# Fitting a helical minibinder to the sheet of a DUF1330 protein

A β-sheet surface poses a mixed chemical problem: a partner has to cover nonpolar side chains while accommodating the backbone groups and charges around them. The target here, a bacterial DUF1330 domain-containing protein, presents such a surface to an 85-residue minibinder. All structures are computed, and every effect on binding is a judgment drawn from a model's assessment of the interface, not a measurement.

Target sequence: MKGYSRSWKKHNRIMYGTVEITKGWDTWYKLSEEMKPEMEAVGMKFLFKGCEMDEKKVHVIMEVESMEKAKEFSSNPEVNARRVEAGVVVESTVMVPLKD

Starting binder: HKEEREREREELAKDFRKNGIRFDFEELVDAIKVILRSRGVELSEEGLEKAAREILEKLFSNIKDEKLRERIINVYVPLILKALQ

Predicted complex (target, then binder):
Amino acid sequence: MKGYSRSWKKHNRIMYGTVEITKGWDTWYKLSEEMKPEMEAVGMKFLFKGCEMDEKKVHVIMEVESMEKAKEFSSNPEVNARRVEAGVVVESTVMVPLKD
Amino acid sequence: HKEEREREREELAKDFRKNGIRFDFEELVDAIKVILRSRGVELSEEGLEKAAREILEKLFSNIKDEKLRERIINVYVPLILKALQ
């Protein structure tokens, strides 16, 4: 791998996402703060978190350093069990890259 | 003309409460700063406005009324540009 000769330091991926929730914004937000150290350890960081006024859908912007590690994190059964307990409808998750 | 502007602002606030997204404005500004750095976007006013509009269009994509969506975006764009100073 070349050092500084070409900027192979890719910008982290910036992802836009939505997910449906069933237990409201405060419950989801609390989980998002509790999981922050674990997410940061694998290079995942929320840049923006908001929800629709009926509190049934969350909108996020996320910075991702490694898509491979992010996929491993989001596939972890224990992580998903915590998300489901907090009301996340995991199958509703949409994550798309923001176009450069 | 004042009365017309106040009525328009009240209509927008009503529509926004019905169709908007609850979020932290400073968090949004910080996210836009990170996105601009990652893209190497030219710091022209036009370039900043275009990036802000793109992000806001995704955030407010739940608003089906296109004219309402554009009005809300036009309110936030100047605020974001001022905050990026």
């Amino acid at each position: 791998m070349k050092g500084y000769s070409r900027s192979w330091k890719k910008h982290n991926r910036i992802m836009y996402g939505t997910v449906e929730i069933t237990k409201g914004w405060d419950t989801w937000y609390k989980l998002s703060e509790e999981m922050k150290p674990e997410m940061e350890a694998v290079g995942m960081k929320f840049l923006f978190k908001g929800c629709e006024m009926d509190e049934k859908k969350v909108h996020v912007i996320m910075e991702v350093e490694s898509m491979e590690k992010a996929k491993e994190f989001s596939s972890n059964p224990e992580v998903n069990a915590r998300r489901v307990e907090a009301g996340v409808v995991v199958e509703s998750t949409v994550m798309v890259p923001l176009k450069d | 003309h004042k009365e017309e502007r106040e009525r328009e602002r009240e209509e927008l606030a009503k529509d926004f409460r019905k169709n908007g997204i609850r979020f932290d404005f400073e968090e949004l500004v910080d996210a836009i700063k990170v996105i601009l750095r990652s893209r190497g976007v030219e710091l022209s006013e036009e370039g900043l406005e275009k990036a802000a509009r793109e992000i806001l269009e995704k955030l407010f994509s739940n608003i089906k009324d296109e004219k309402l969506r554009e009005r809300i975006i036009n309110v936030y764009v100047p605020l974001i540009l001022k905050a990026l100073q």

At the start, the binder loop from Ile21 to Phe23 lies along the target strand that carries Phe48 and Cys51. Binder helix 2 covers target Ile14, Leu47, Phe48 and Ile61, while helix 3 reaches target Tyr16, Phe48 and Leu98.

Each design is compared with the parent sequence, meaning the best binder so far. Residues belong to the binder unless marked as the target's.

## The strand-binding loop and the helices beside it

Design 1 changes arginine 22 to tryptophan, glutamate 27 to arginine, leucine 28 to phenylalanine and asparagine 62 to glycine. It is predicted to destabilize the complex strongly. In the parent sequence, Arg22 forms a salt bridge with target Glu55, Glu27 and Leu28 rest against target Phe48, and Asn62 meets target Glu52. Tryptophan cannot form that bridge, but the variant has no reliable placement and no single replacement can be blamed.

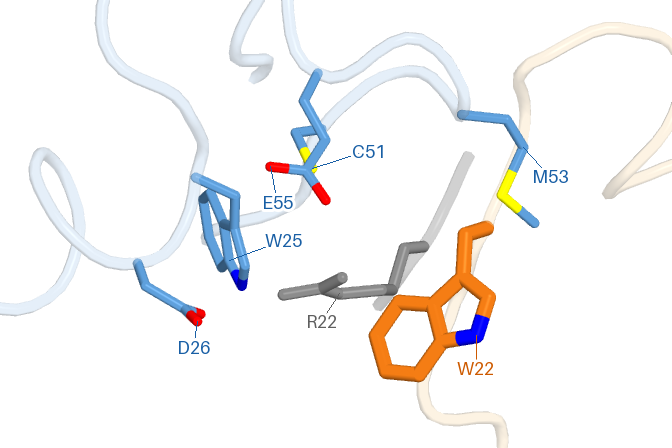
Arginine 22 (gray) to tryptophan (orange), overlaid on the earlier pose, with target Trp25, Cys51 and Glu55 in blue. Dashes in these pictures mark polar contacts in a single prediction; only those that persist from model to model count as bonds in the text.

Design 2, lysine 58 to leucine in helix 3, is predicted to stabilize the complex and becomes the parent sequence. Leu58 keeps the packing and backbone hydrogen bond with target Tyr16 but gives up target Leu98, while Arg22 gains contact with target Met53. An uncharged, nonpolar side chain may be a better neighbor for the tyrosine ring.

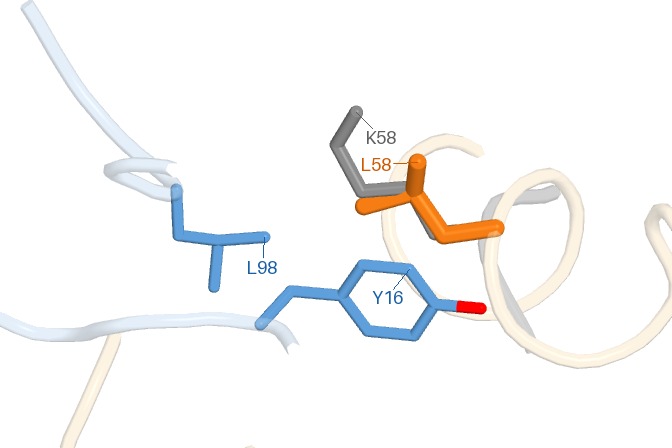
Lysine 58 to leucine, with target Tyr16 and Leu98.

Design 3 combines aspartate 30 to asparagine, serine 38 to asparagine and asparagine 62 to histidine. The set is predicted to stabilize the complex and is carried forward. In helix 2, Asn38 settles against target Ile14, which serine only grazes, and position 30 still lacks a steady partner. His62 retains contact with target Glu52, while Ile35 loses target Ile61. Better coverage of target Ile14 may help, though its contribution is not isolated.

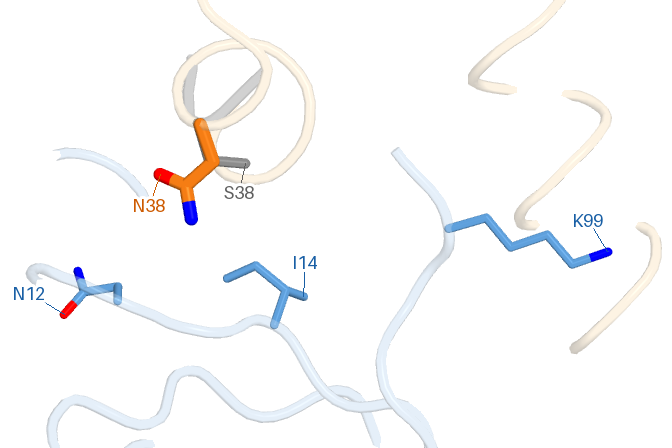
Serine 38 to asparagine, with target Asn12, Ile14 and Lys99.

In design 4, isoleucine 55 to methionine is predicted to destabilize the complex. This helix 3 position goes from skimming target Ile61 and Leu98 to lying against target Ile61, so the contacts do not explain the setback. Ordering the more flexible methionine may carry a cost.

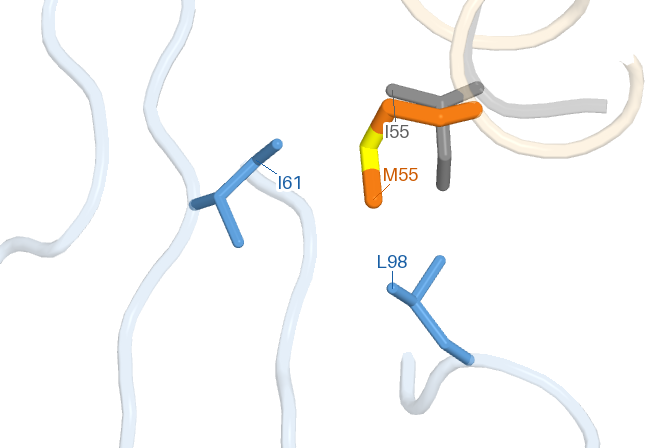
Isoleucine 55 to methionine, with target Ile61 and Leu98.

## Helix 2 and the adjoining loops

Design 5 changes arginine 17 to alanine, glutamate 27 to aspartate and alanine 31 to leucine. Strong destabilization is predicted. Position 17 stays at the fringe of target Met53, but the shorter Asp27 loses the hydrogen bond to the backbone of target Lys49. Leu31 extends beyond target Leu47 to target Phe48 and Ile61, while Ile35 loses target Ile14. Either the missing bond or crowding under helix 2 could be responsible.

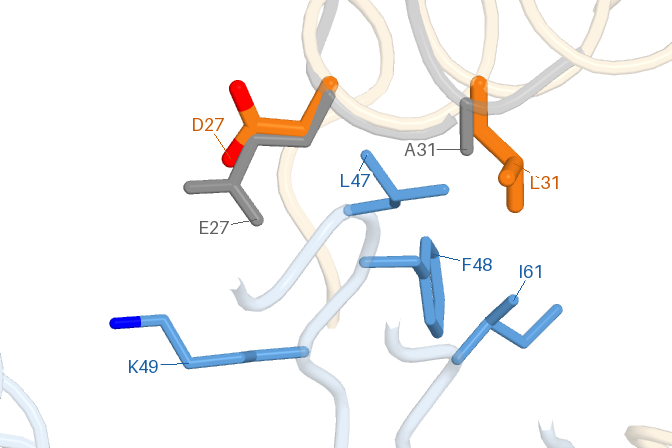
Alanine 31 to leucine and glutamate 27 to aspartate, with target Leu47, Phe48, Lys49 and Ile61.

Phenylalanine 23 to tyrosine, glutamate 27 to arginine and arginine 39 to methionine make up design 6, which is predicted to destabilize the complex severely. Its binding geometry is uncertain. In the parent sequence, Phe23 touches target Phe48, and Glu27 and Arg39 hydrogen-bond to the backbone at target Lys49 and Lys99, respectively. Arginine cannot stand in for glutamate as an acceptor, nor methionine for arginine as a donor, which may account for the loss.

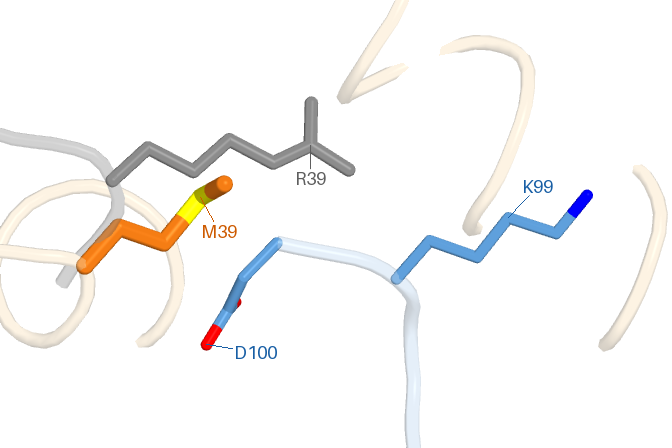
Arginine 39 to methionine, with target Lys99 and Asp100.

Design 7, isoleucine 21 to valine, is predicted to stabilize the complex and is kept. The smaller loop residue holds target Gly50 and Cys51 but releases target Glu52 and His59. Arg22 shifts its packing from target Trp25 to target Glu55, Ile55 gains target Leu98, and the backbone hydrogen bond to target Tyr16 passes from Leu58 to Leu59. Removing one carbon may let the binder seat more comfortably.

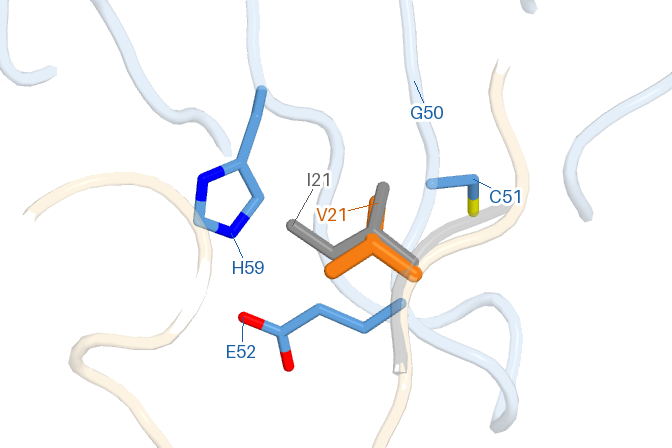
Isoleucine 21 to valine, with target Gly50, Cys51, Glu52 and His59.

With arginine 37 to glutamate, design 8 is predicted to leave stability about unchanged, and the parent sequence stands. Neither side chain has a lasting target contact from this helix 2 position, which probably explains why the charge reversal is tolerated.

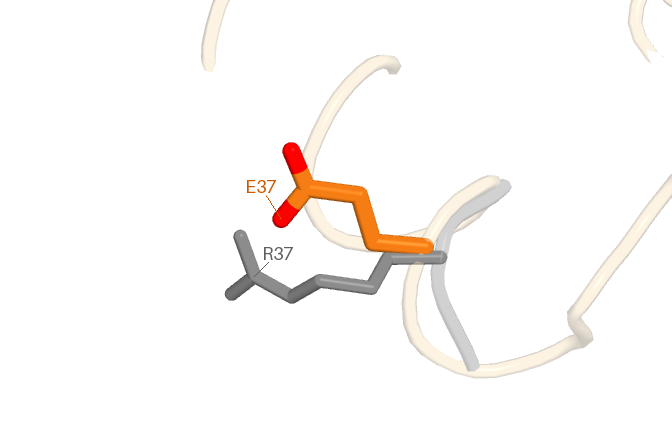
Arginine 37 to glutamate, with no target residue close enough to draw.

Design 9 introduces aspartate 24 to glutamate, glutamate 27 to asparagine, alanine 31 to serine and leucine 59 to lysine. Together they are predicted to destabilize the complex greatly, and no dependable pose emerges. In the parent sequence, Ala31 faces target Leu47 and Ile61, and Leu59 covers target Phe48 and His59. Polar groups may be costly to bury there, and Asn27 may fall short of target Lys49.

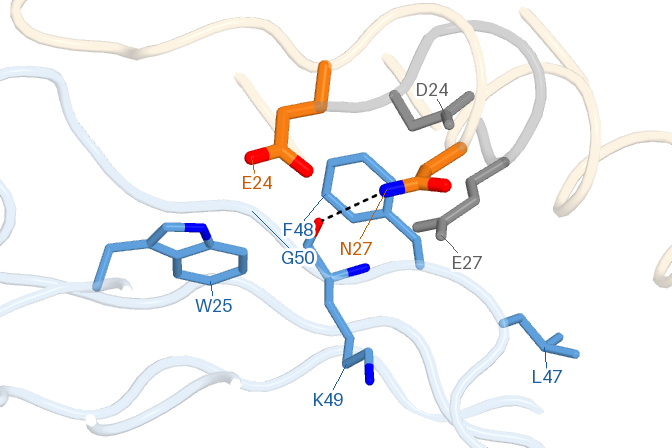
Glutamate 27 to asparagine and aspartate 24 to glutamate, with target Leu47, Phe48 and Lys49.

## Helix 1 and the approach to the target strand

Design 10, asparagine 19 to glutamate, is predicted to be roughly neutral and is not retained. Asn19 in helix 1 has no steady partner, and Glu19 only brushes target Met53, apparently too lightly to matter.

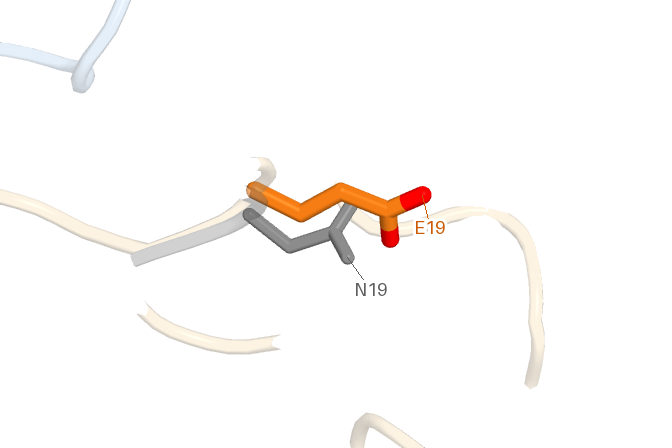
Asparagine 19 to glutamate, with no target residue within drawing range.

Design 11 changes phenylalanine 16 to leucine, arginine 22 to leucine, leucine 28 to glycine and isoleucine 35 to alanine. The prediction is a large destabilization, with the binder's position unresolved. The replacements remove the charge that pairs with target Glu55 and trim side chains that cover target Phe48, Ile14 and Leu98. Glycine may also weaken helix 2.

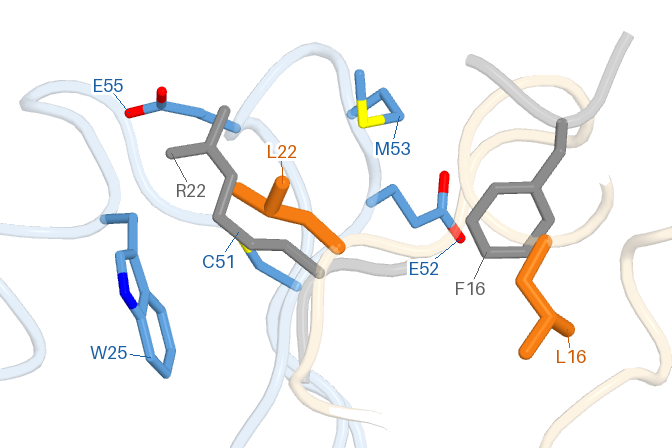
Arginine 22 to leucine and phenylalanine 16 to leucine, with target Cys51, Met53 and Glu55.

Design 12 carries asparagine 19 to lysine, glutamate 27 to aspartate, arginine 39 to glutamine and valine 41 to leucine. It is predicted to destabilize the complex sharply, and its contacts cannot be assigned with confidence. Asn19 and Val41 have no steady partners to lose. Shortening Glu27 and Arg39, which reach the backbone of target Lys49 and Lys99, is the likelier cause.

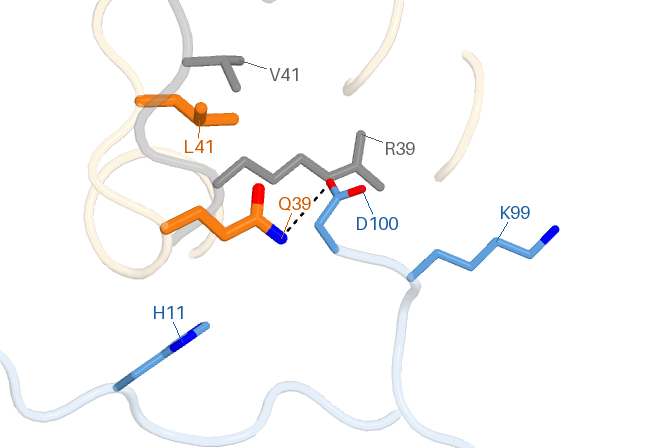
Arginine 39 to glutamine and valine 41 to leucine, with target His11, Lys99 and Asp100.

In design 13, arginine 22 to methionine, alanine 31 to tyrosine, asparagine 38 to histidine and leucine 59 to arginine are predicted to destabilize the complex heavily. No trustworthy arrangement results. Possible causes include losing the salt bridge to target Glu55, forcing a ring against target Leu47 and Ile61, and placing a charge on target Phe48. The hydrogen bond from Asn38 to the backbone of target Asn12 is also at risk.

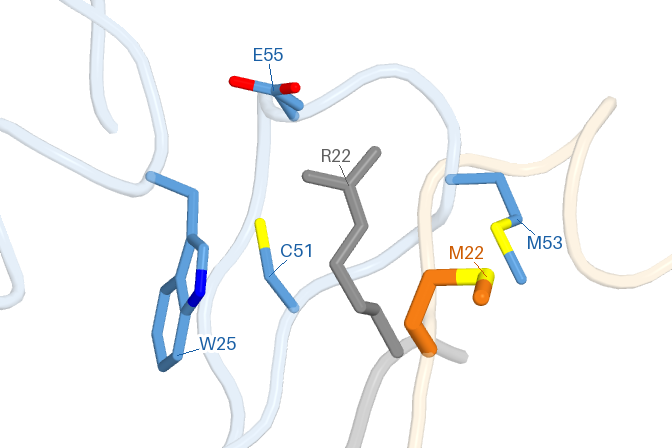
Arginine 22 to methionine, overlaid on the earlier pose, with target Trp25, Cys51, Met53 and Glu55.

Design 14 changes phenylalanine 16 to histidine, arginine 22 to alanine and leucine 28 to isoleucine. It is predicted to destabilize the complex strongly. Ala22 keeps the backbone pairing with target Cys51 but loses the salt bridge to target Glu55. His16 largely withdraws from target Met53, Ile28 still meets target Phe48, and Ala31 loses target Ile61. The missing bridge is a plausible cause, though the effects cannot be separated.

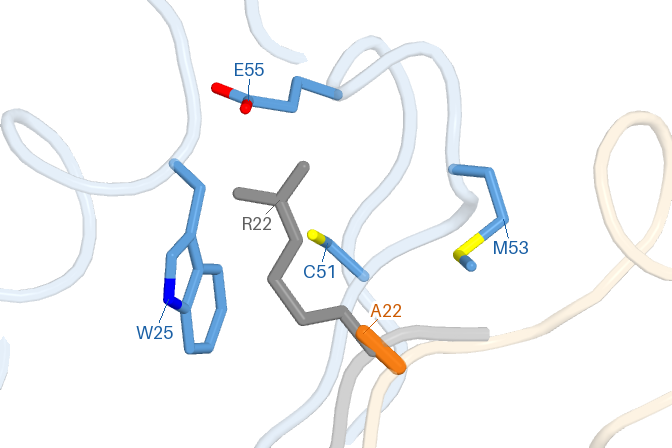
Arginine 22 to alanine, with target Trp25, Cys51, Met53 and Glu55.

Design 15 changes phenylalanine 16 to glutamine, aspartate 24 to lysine, glycine 47 to asparagine and lysine 67 to arginine. It is predicted to stabilize the complex, and all four replacements enter the parent sequence. Gln16 gives up target Met53, and position 24 trades a glancing contact with target Phe48 for one with target Tyr29. Positions 47 and 67 remain without steady partners. Although Asn38 regains target Ile14, the contacts offer no clear explanation for the improvement.

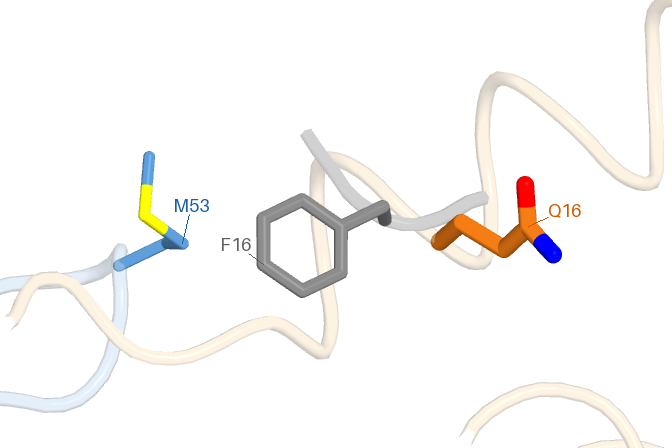
Phenylalanine 16 to glutamine, with target Met53.

## The nonpolar patch and the outer helical surfaces

Alanine 31 to methionine, alone in design 16, is predicted to destabilize the complex greatly. Met31 keeps target Leu47 and Ile61 and adds target Phe48, but Glu27 loses its contact with that ring and Leu59 loses target His59. The larger side chain probably displaces its neighbors from the sheet, a reading consistent with the designs containing Leu31 or Tyr31.

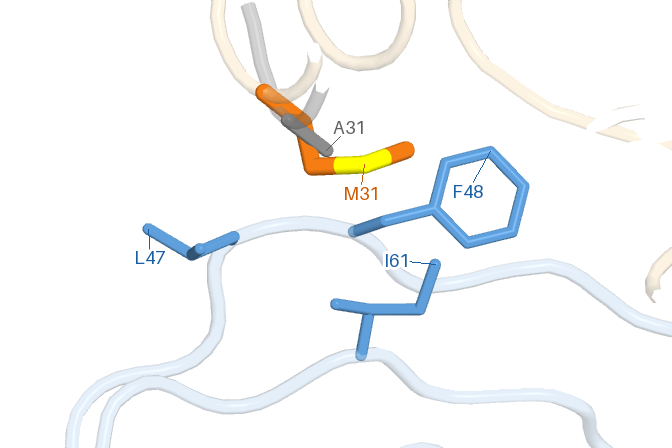
Alanine 31 to methionine, with target Leu47, Phe48 and Ile61.

Design 17, lysine 50 to glutamate, makes no appreciable difference to predicted stability and is not kept. This helix 3 position has no persistent target contact with either charge.

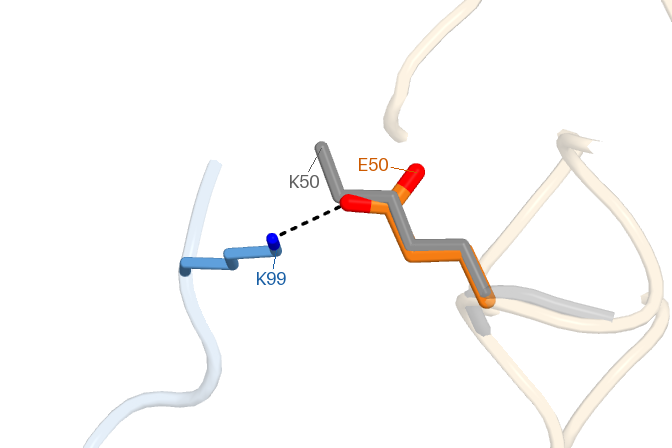
Lysine 50 to glutamate, with target Lys99.

For design 18, leucine 59 to threonine, the prediction is a strongly destabilized complex. The backbone hydrogen bond to target Tyr16 survives, but packing against target Phe48 and His59 disappears, and Asn38 loses target Ile14. Threonine seems too short and polar to cover this patch from helix 3.

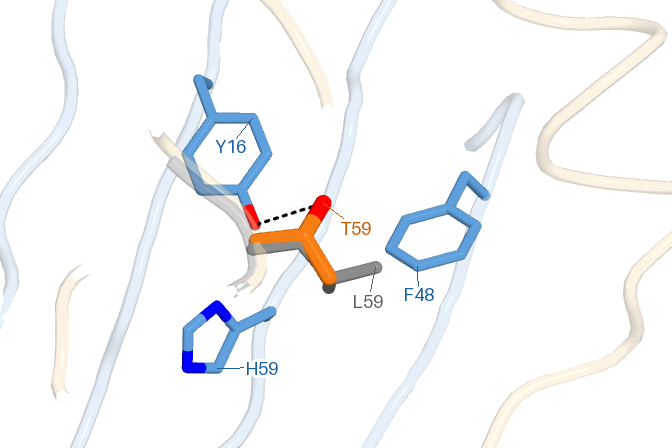
Leucine 59 to threonine, with target Tyr16, Phe48 and His59.

Design 19 applies asparagine 19 to glutamate to the current parent sequence. It is predicted neither to stabilize nor to destabilize the complex noticeably, so asparagine stays. Neither residue engages the target steadily.

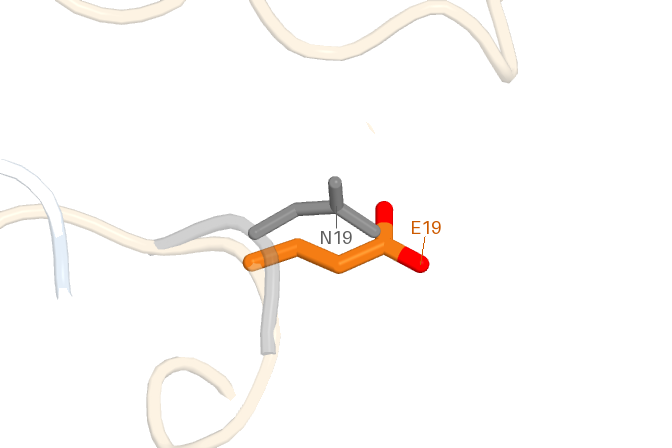
Asparagine 19 to glutamate, with no target residue near enough to show.

## The interface as a whole

The best binder overall is design 15, predicted to form a far more stable complex than the starting binder. Its new residues are Gln16, Val21, Lys24, Asn30, Asn38, Asn47, Leu58, His62 and Arg67.

Final binder: HKEEREREREELAKDQRKNGVRFKFEELVNAIKVILRNRGVELSEENLEKAAREILELLFSHIKDERLRERIINVYVPLILKALQ

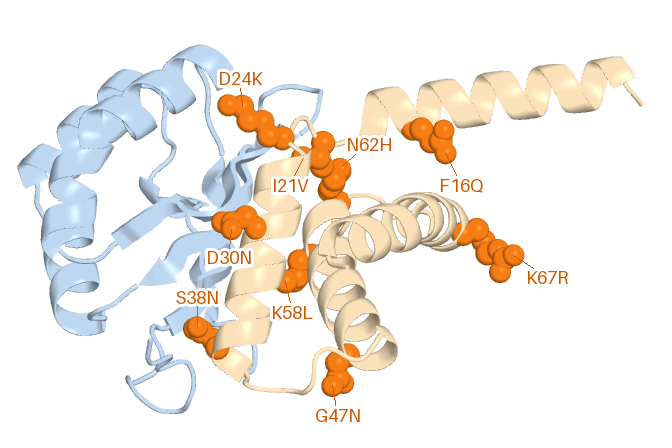
The final complex, with the target pale blue, the binder pale orange and side chains that differ from the start as orange spheres.

The predictions favor nonpolar side chains sized closely to the sheet. Single replacements give the clearest evidence: valine at 21 against target Gly50 and Cys51, a small alanine at 31 over target Leu47 and Ile61, isoleucine at 55 near target Leu98, leucine at 58 beside target Tyr16, and leucine at 59 on target Phe48 and His59. Phe23, Leu28, Val34 and Ile35 complete the modelled nonpolar face.

Around that face, the predictions favor polar side chains long enough to reach their partners. Arg22 pairs with target Glu55 while its backbone bonds to target Cys51, and Glu27, Asn38 and Arg39 bond to the target backbone at Lys49, Asn12 and Lys99, respectively. These preferences are less certain because they rest on combined replacements.

Charge changes at 19, 37 and 50 do little to predicted stability. The changes to avoid are extra bulk at 31, a short polar or charged residue at 59, and combinations that remove or shorten the charged side chains at 22, 27 and 39.